# Fitting a minibinder to nuclear receptor 2C2-associated protein

The surface covered by this 83-residue minibinder is made mostly of loops, with exposed aromatic rings lying among polar and charged side chains. It belongs to nuclear receptor 2C2-associated protein from Clupeocephala, of which the sequence shown may be one domain.

Target sequence: MAESLICNSTQSRVSSVLNRDVKQFGKKFMFDSNEETCWNSDQGESQWVLLEFPQHVKVSEVRLQFQGGFSGKSCKLEGSSKDENLRHILNFYPEDNNSLQSFPIPDAPLVQKLKIVFENSTDFFGRIIVYTLDILGEKDL

Starting binder: MKKITVEEAKKEIDKIFDKKKDPRDVNMNEVFDIFLKMIKQGFSEEDIEEVLKVFEKRARPPLAIVMKYMVEDLLELHKKENQ

Computed backbone of the complex, before any changes:
């Protein structure tokens, strides 16, 4: 059964944080199950989140909740095993609203690193705001 | 291009929020467009702040802070383009 792969051992990095204010807008606010907290990127042409799982996982679904007006119209999912270059997995195209959106990943690829690239932000300055990011799938062994 | 007044901008912000049951469901691009229009029309920072206060009353705190930073960035960009 698919389950959330985000845990305390999952490492994360983001492309940027608004005014470098990690305490208000940092990456952790995508994973705290609080709809009033969020990651806010700074301005830029593209933004990204990089996840590194403590083990190999089969990834089957990305769940994303943006703030409408700060979503990526064109998104890429990339992944790899540990210590390998990221390879393309999926292009997906979110709607610009506040709903929790689900994007199935074909063939449940096996990865240990997963990168989500947000492009063509609906924000004039290229900012991305994410209330929730979740990755569903199965742990490998 | 139609000119907007301060009072019209305030009413437009209220209308955007009135369309939504949950203020978090407001698409910020609609609000952003109001501030962009005001800045391009040459409104004073005092007038823009007056309209921001209406937004801040309707928005939850994280969005109020984000919009304030966006308006500040637009003002900075507009000043550089007009020098």
């Amino acid at each position: 059964m698919a389950e959330s792969l985000i845990c305390n051992s999952t490492q994360s990095r983001v492309s940027s944080v608004l005014n470098r204010d990690v305490k208000q807008f940092g990456k952790k606010f995508m994973f705290d199950s609080n709809e009033e907290t969020c990651w806010n990127s700074d301005q830029g042409e593209s933004q990204w989140v990089l996840l590194e799982f403590p083990q190999h996982v089969k990834v089957s679904e990305v769940r994303l909740q943006f703030q409408g007006g700060f979503s990526g119209k064109s998104c890429k999912l990339e992944g790899s095993s540990k210590d390998e270059n990221l390879r393309h997995i999926l292009n997906f195209y979110p709607e610009d609203n506040n709903s929790l959106q689900s994007f199935p990943i074909p063939d449940a690829p096996l990865v240990q690193k997963l990168k989500i690239v947000f492009e063509n932000s609906t924000d004039f300055f290229g900012r991305i705001i994410v209330y929730t990011l979740d990755i569903l799938g199965e742990k490998d062994l | 291009m139609k000119k907007i007044t301060v009072e019209e901008a305030k009413k437009e912000i209220d209308k955007i929020f009135d369309k939504k049951k949950d203020p978090r469901d407001v698409n910020m691009n609609e609000v952003f467009d109001i501030f962009l229009k005001m800045i391009k029309q040459g409104f004073s920072e005092e007038d823009i702040e007056e309209v921001l206060k209406v937004f801040e009353k309707r928005a939850r705190p994280p969005l109020a802070i984000v919009m304030k930073y966006m308006v500040e960035d637009l003002l900075e960009l507009h000043k550089k383009e007009n020098q």

All structures and outcomes here are computed predictions, and no binding has been measured. Each step makes one or more mutations in the working design, meaning the best binder so far. Mutations always refer to the binder, and target residues are marked as such.

## The binder's loops and helix 4

Step 1. Binder loop residue R24 forms a salt bridge with target E35 and a backbone hydrogen bond to target N98. In another binder loop, R60 pairs with target E36. What do R24L and R60K do together?

Result: Predicted affinity is about unchanged, and neither mutation is kept. L24 trades the salt bridge for packing against target E36 and an added backbone bond to target Q67, while K60 preserves its charge pair. Gains and losses may cancel.

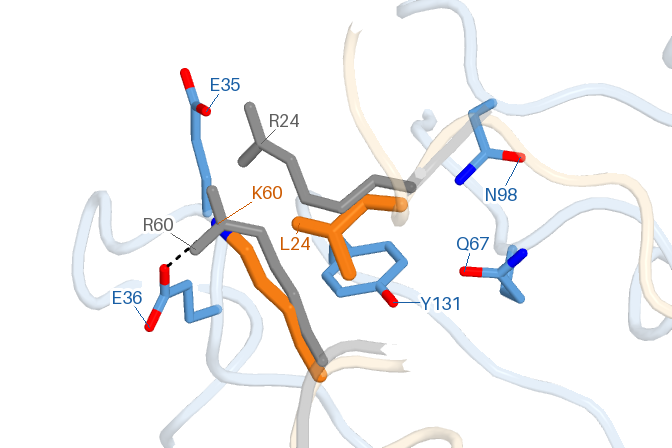
R24L and R60K near target E35, E36, Q67 and N98, with old side chains in gray, new ones in orange and target residues in blue. Only one of the repeated predictions is pictured each time, with dashes for its possible hydrogen bonds; the discussion ignores those that don't recur across predictions.

Step 2. On binder helix 4, I65 rests against target F25. Does shortening it with I65V matter?

Result: The variant scores level with the working design, so I65 stays. Valine still reaches target F25, which suggests that the extra carbon contributes little.

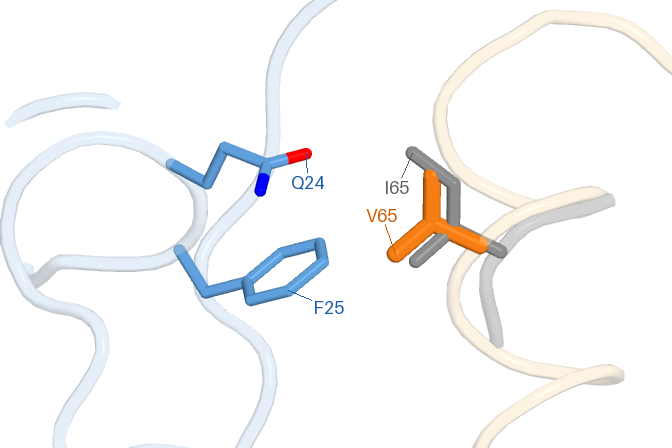
I65V beside target Q24 and F25.

Step 3. Farther along helix 4, D73 lies against target F125 and forms a salt bridge with target R127. What follows from D73M?

Result: The design is predicted to bind about as well as before, and D73 is retained. Methionine loses the salt bridge but contacts target Q43 and F125, while binder M70 settles against target R127. This packing may make up for the missing charge.

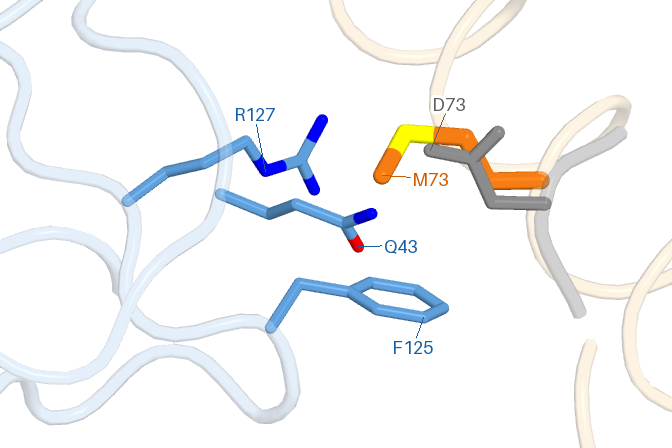
D73M among target Q43, F125 and R127.

Step 4. P62, near the start of helix 4, only grazes target E36. How does P62H fare?

Result: Predicted affinity increases, and P62H enters the working design. Histidine lies against target C38 and Y131 and hydrogen-bonds to that tyrosine. Binder N27 and R60 also gain bonds to the target backbone, at G69 and E35 respectively. The likely advantage is a ring that both fills space and offers a polar group, which proline's side chain lacks.

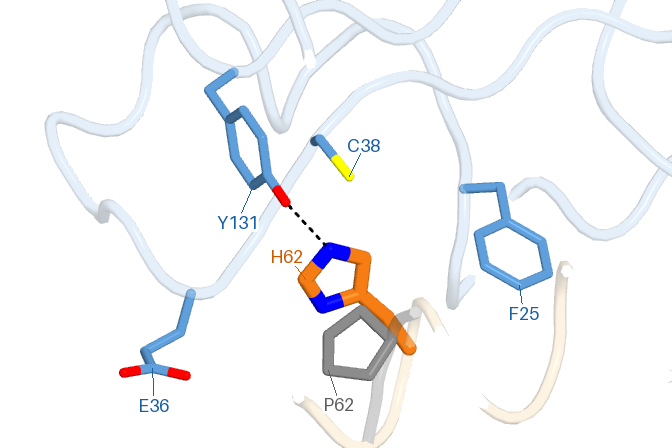
P62H with target F25, E36, C38 and Y131.

## Around target Q67 and Y131

Step 5. Binder R24 still pairs with target E35 and bonds through its backbone to target N98. What does R24L do alone, with H62 present?

Result: It scores above the working design and is carried forward. Leucine contacts target E35 and Y131, and its backbone bonds to target Q67 as well as N98, though binder R60 loses its bond to the target backbone. The loop may now sit more snugly. Step 1 both included R60K and lacked H62, so either difference could explain the contrast.

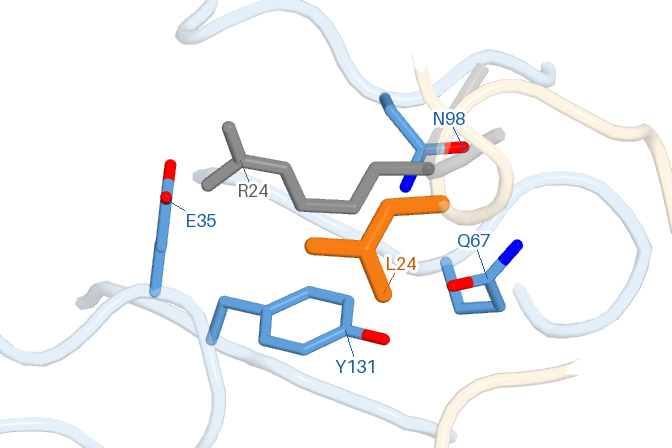
R24L with target E35, Q67, N98 and Y131.

Step 6. Binder loop residue N27 touches target G68 and hydrogen-bonds to both the backbone and side chain of target D96. What is the effect of N27P?

Result: Predicted affinity decreases sharply, so N27 stays. Proline finds no lasting contact, and binder M28 and N29 lose their bonds to the target backbone at G68 and T122. With no hydrogen-bond donor and a constrained backbone, proline probably disturbs this whole stretch.

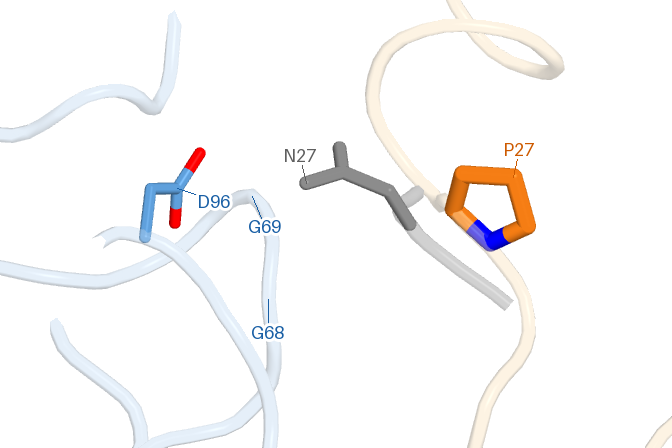
N27P near target G68, G69 and D96.

Step 7. Binder H62 contacts and hydrogen-bonds to target E36 and Y131, while M70 on the same helix leans on target F70. How do H62D and M70A change the prediction?

Result: The pair scores far below the working design and is dropped. Both new side chains merely brush the target, binder I65 leaves target F25, and binder R60 exchanges its salt bridge for other contacts. Lost packing and an acid placed near target E36 are both plausible causes, but their shares cannot be separated.

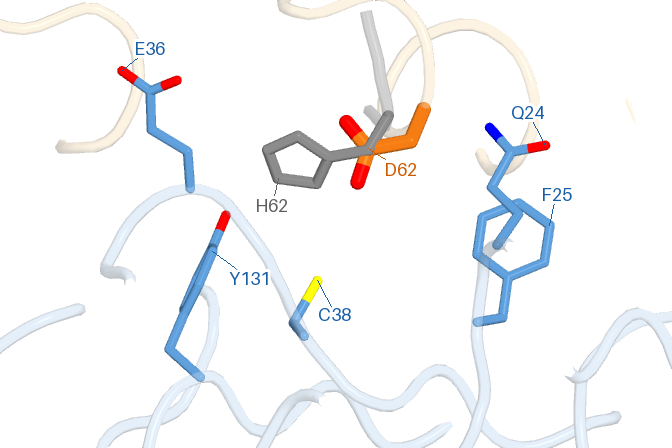
H62D amid target Q24, F25, E36, C38 and Y131.

Step 8. Binder loop residue V26 makes a backbone bond to target Q67, and binder H62 bonds to target Y131 and the backbone of E36. What happens with V26N and H62M?

Result: This design is predicted to bind worse and is set aside. N26 keeps the backbone bond, and M62 contacts target F25, C38 and Y131 without hydrogen bonding. Binder L24, N29 and R60 also lose polar contacts. Packing alone may not replace histidine, although V26N could share the blame.

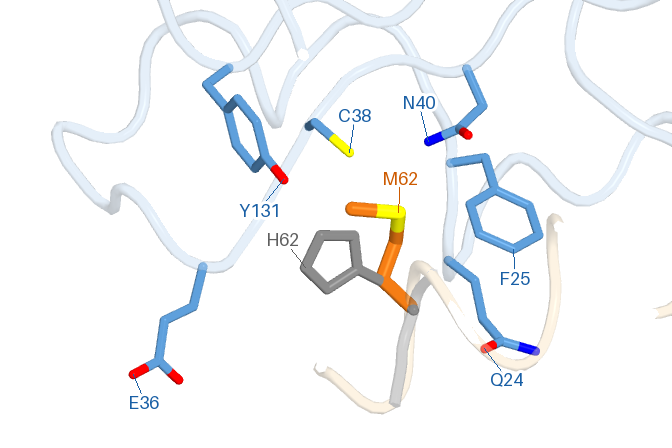
H62M with target F25, E36, C38 and Y131.

## Target R127, F125 and the edges of the site

Step 9. Binder D73 now hydrogen-bonds to target Q43, besides touching target F125 and pairing with target R127. How does D73L compare?

Result: Predicted affinity decreases, and the aspartate remains. Leucine keeps only the contact with target F125. Binder M70 again reaches target R127, while binder R60 loses its salt bridge. The methionine of step 3 may have coped because it is flexible enough to reach target Q43, or because that earlier design had no bond there to lose.

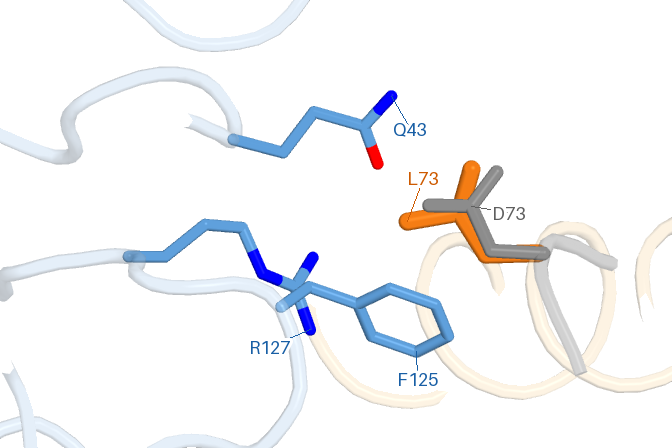
D73L beside target Q43, F125 and R127.

Step 10. On helix 4, L63 rests on target Q67, and D73 engages target Q43, F125 and R127. What comes of combining L63W with D73H?

Result: The combination is predicted to bind far worse and is discarded. Tryptophan bonds to target Q67 and Y131 and reaches target F70 and I129, while H73 retains only the bond to target Q43. Binder L24 and N27 lose hydrogen bonds, and binder F32 shifts from target F124 to F125. The bulky ring may displace the binder, the lost salt bridge may be costly, or both.

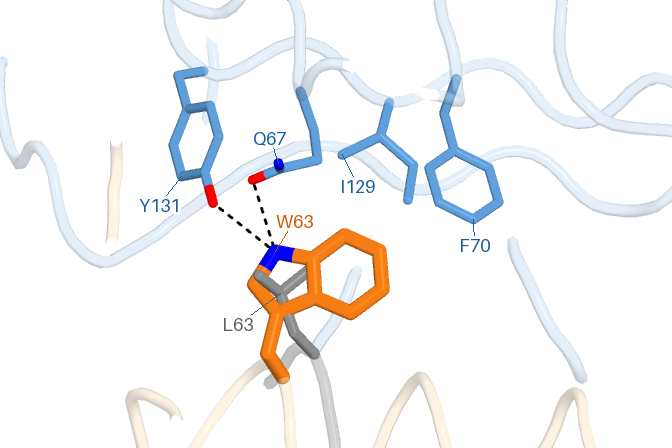
L63W among target Q67, F70, I129 and Y131.

Step 11. Binder loop residue D22 sits near target E35, another negative charge. What does neutralizing it with D22N do?

Result: Predicted affinity holds steady, and D22 stays. Asparagine makes no stable contact, so the repulsion it removes is probably weak.

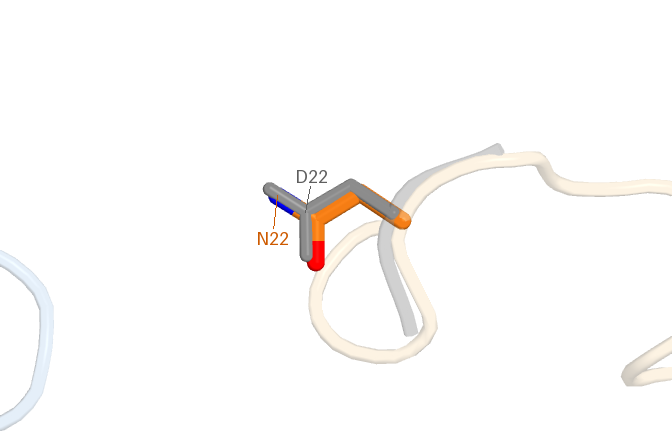
D22N, with no target residue near enough to be drawn.

Step 12. Binder D73 still meets target Q43, F125 and R127. Where does D73I score?

Result: It falls far below the working design and is not kept. Isoleucine touches only target F125, and new contacts from binder F32 and L77 to that ring do not compensate. It loses the same polar partners as leucine, and its branching close to the backbone may suit the helix less well than leucine or methionine does.

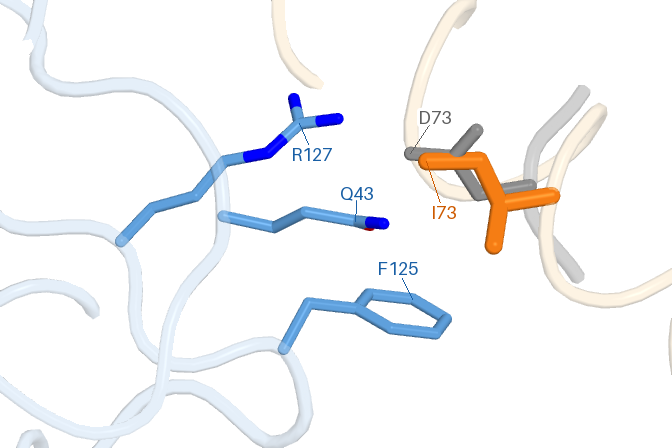
D73I next to target Q43, F125 and R127.

Step 13. Binder R60 and D73 form salt bridges with target E36 and R127 respectively. What is predicted for R60H with D73F?

Result: Predicted affinity decreases greatly, and both mutations are dropped. The binder cannot be placed reliably, so there are no contacts to explain the outcome. Removing both charge pairs is one possible cause.

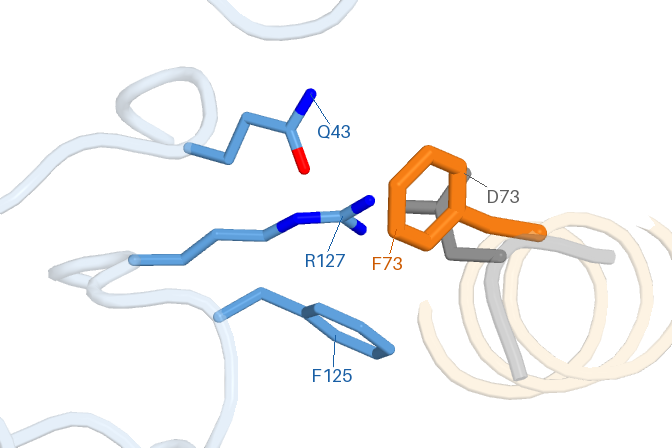
D73F with target Q43, F125 and R127.

## The middle of helix 4

Step 14. Binder Y69 lies against target L18 and N19 and hydrogen-bonds to the latter, while binder M70 touches target F70. How do Y69Q and M70E fare together?

Result: They score far above the working design, and both are adopted. Q69 keeps only the contact with target L18. E70 still touches target F70 and adds a salt bridge to target R127, despite the negative charge of target D123 nearby. Binder F32 also gains target F125. The new charge pair is a likely cause, though this step alone cannot divide the credit.

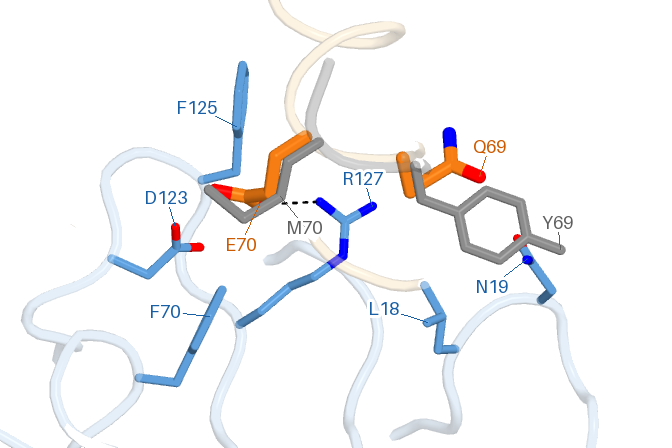
M70E and Y69Q with target L18, N19, F70, D123 and R127.

Step 15. K15 on binder helix 1 has no persistent target contact, and binder Q69 touches target L18. What do K15E and the reversal Q69Y do?

Result: Predicted affinity is essentially the same, so K15 and Q69 remain. Tyrosine recovers its contact and hydrogen bond with target N19, and E15 engages nothing steadily. Unless K15E masks an effect, either residue serves at position 69, which points to M70E as the source of the previous gain.

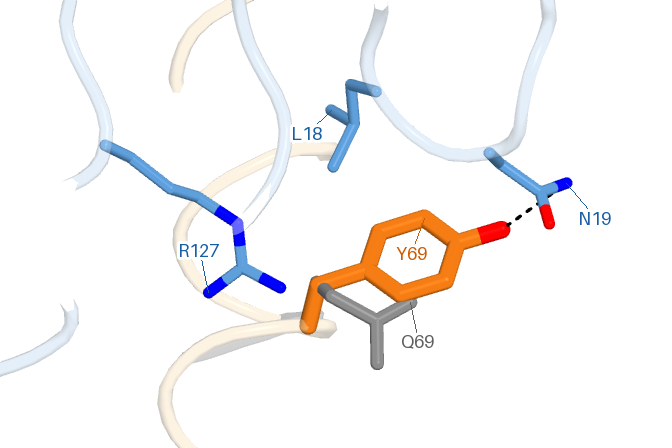
Q69Y near target L18, N19 and R127.

Step 16. Binder E70 touches target F70 and pairs with target R127, close to target D123. What does E70W bring?

Result: The variant is predicted to bind far worse, and E70 is retained. Tryptophan bonds to target D123 and lies on target F125, but the salt bridge disappears, as do hydrogen bonds from binder L24, N27 and N29. Both the lost charge and the added bulk probably count against it.

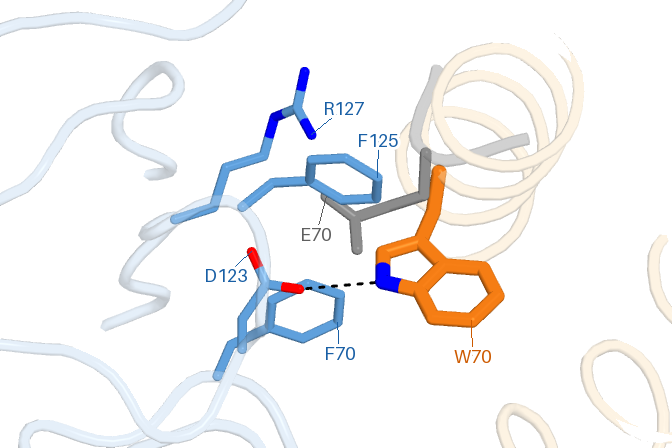
E70W among target F70, D123, F125 and R127.

Step 17. Binder V26 bonds through its backbone to target Q67, and binder E70 engages target F70 and R127. What happens when V26H accompanies the reversal E70M?

Result: Predicted affinity decreases steeply, and neither mutation is kept. H26 preserves the backbone bond, while M70 touches target F125 and has no salt bridge. Binder L24 and N27 lose bonds to target Q67 and D96. This fits an important role for the glutamate, although V26H may contribute.

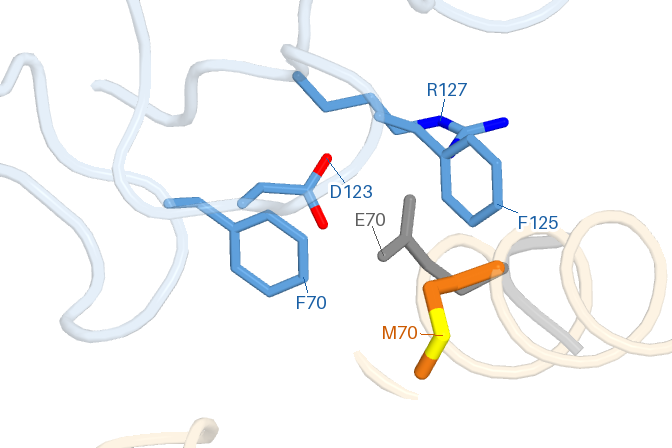
E70M beside target F70, D123, F125 and R127.

## The whole interface

The best design overall is that of step 14, carrying R24L, P62H, Y69Q and M70E. It scores far above the starting binder, and its interface is predicted with confidence.

Final binder: MKKITVEEAKKEIDKIFDKKKDPLDVNMNEVFDIFLKMIKQGFSEEDIEEVLKVFEKRARPHLAIVMKQEVEDLLELHKKENQ

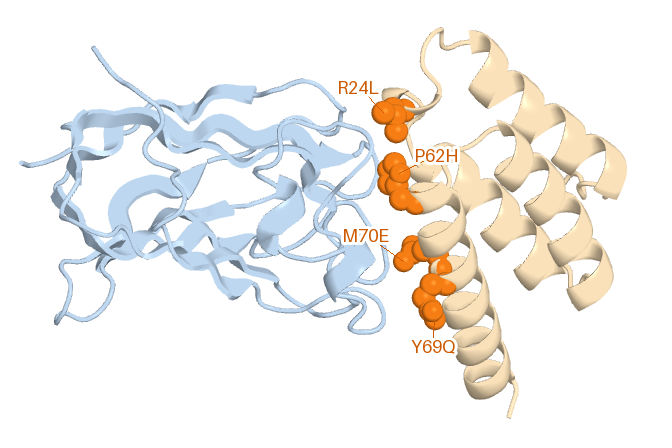
The final complex, with the target in pale blue, the binder in pale orange and side chains that differ from the start as orange spheres.

The predictions favor acidic side chains at binder positions 70 and 73, both paired with target R127. At position 62 they favor histidine, which combines packing with a hydrogen bond to target Y131. Alongside it, leucine is preferred to arginine at position 24. That residue begins a stretch, including binder V26, N27, M28 and N29, that hydrogen-bonds along target Q67, G68, D96, N98 and T122.

Nonpolar binder residues complete the modelled interface: M28 and V66 cover target F70, and F32, L74 and L77 cover target F124 and F125, though no step varies them. There appears to be latitude at binder positions 15, 22, 65 and 69.

The predictions argue against proline at binder position 27, tryptophan at 70, and leucine or isoleucine at 73, where methionine is tolerated in the starting design. Aspartate or methionine at 62, tryptophan at 63 and aromatic rings at 73 are also suspect, but appear only alongside other mutations. Overall, added packing is seldom favored when it costs the hydrogen bonds and salt bridges already in place.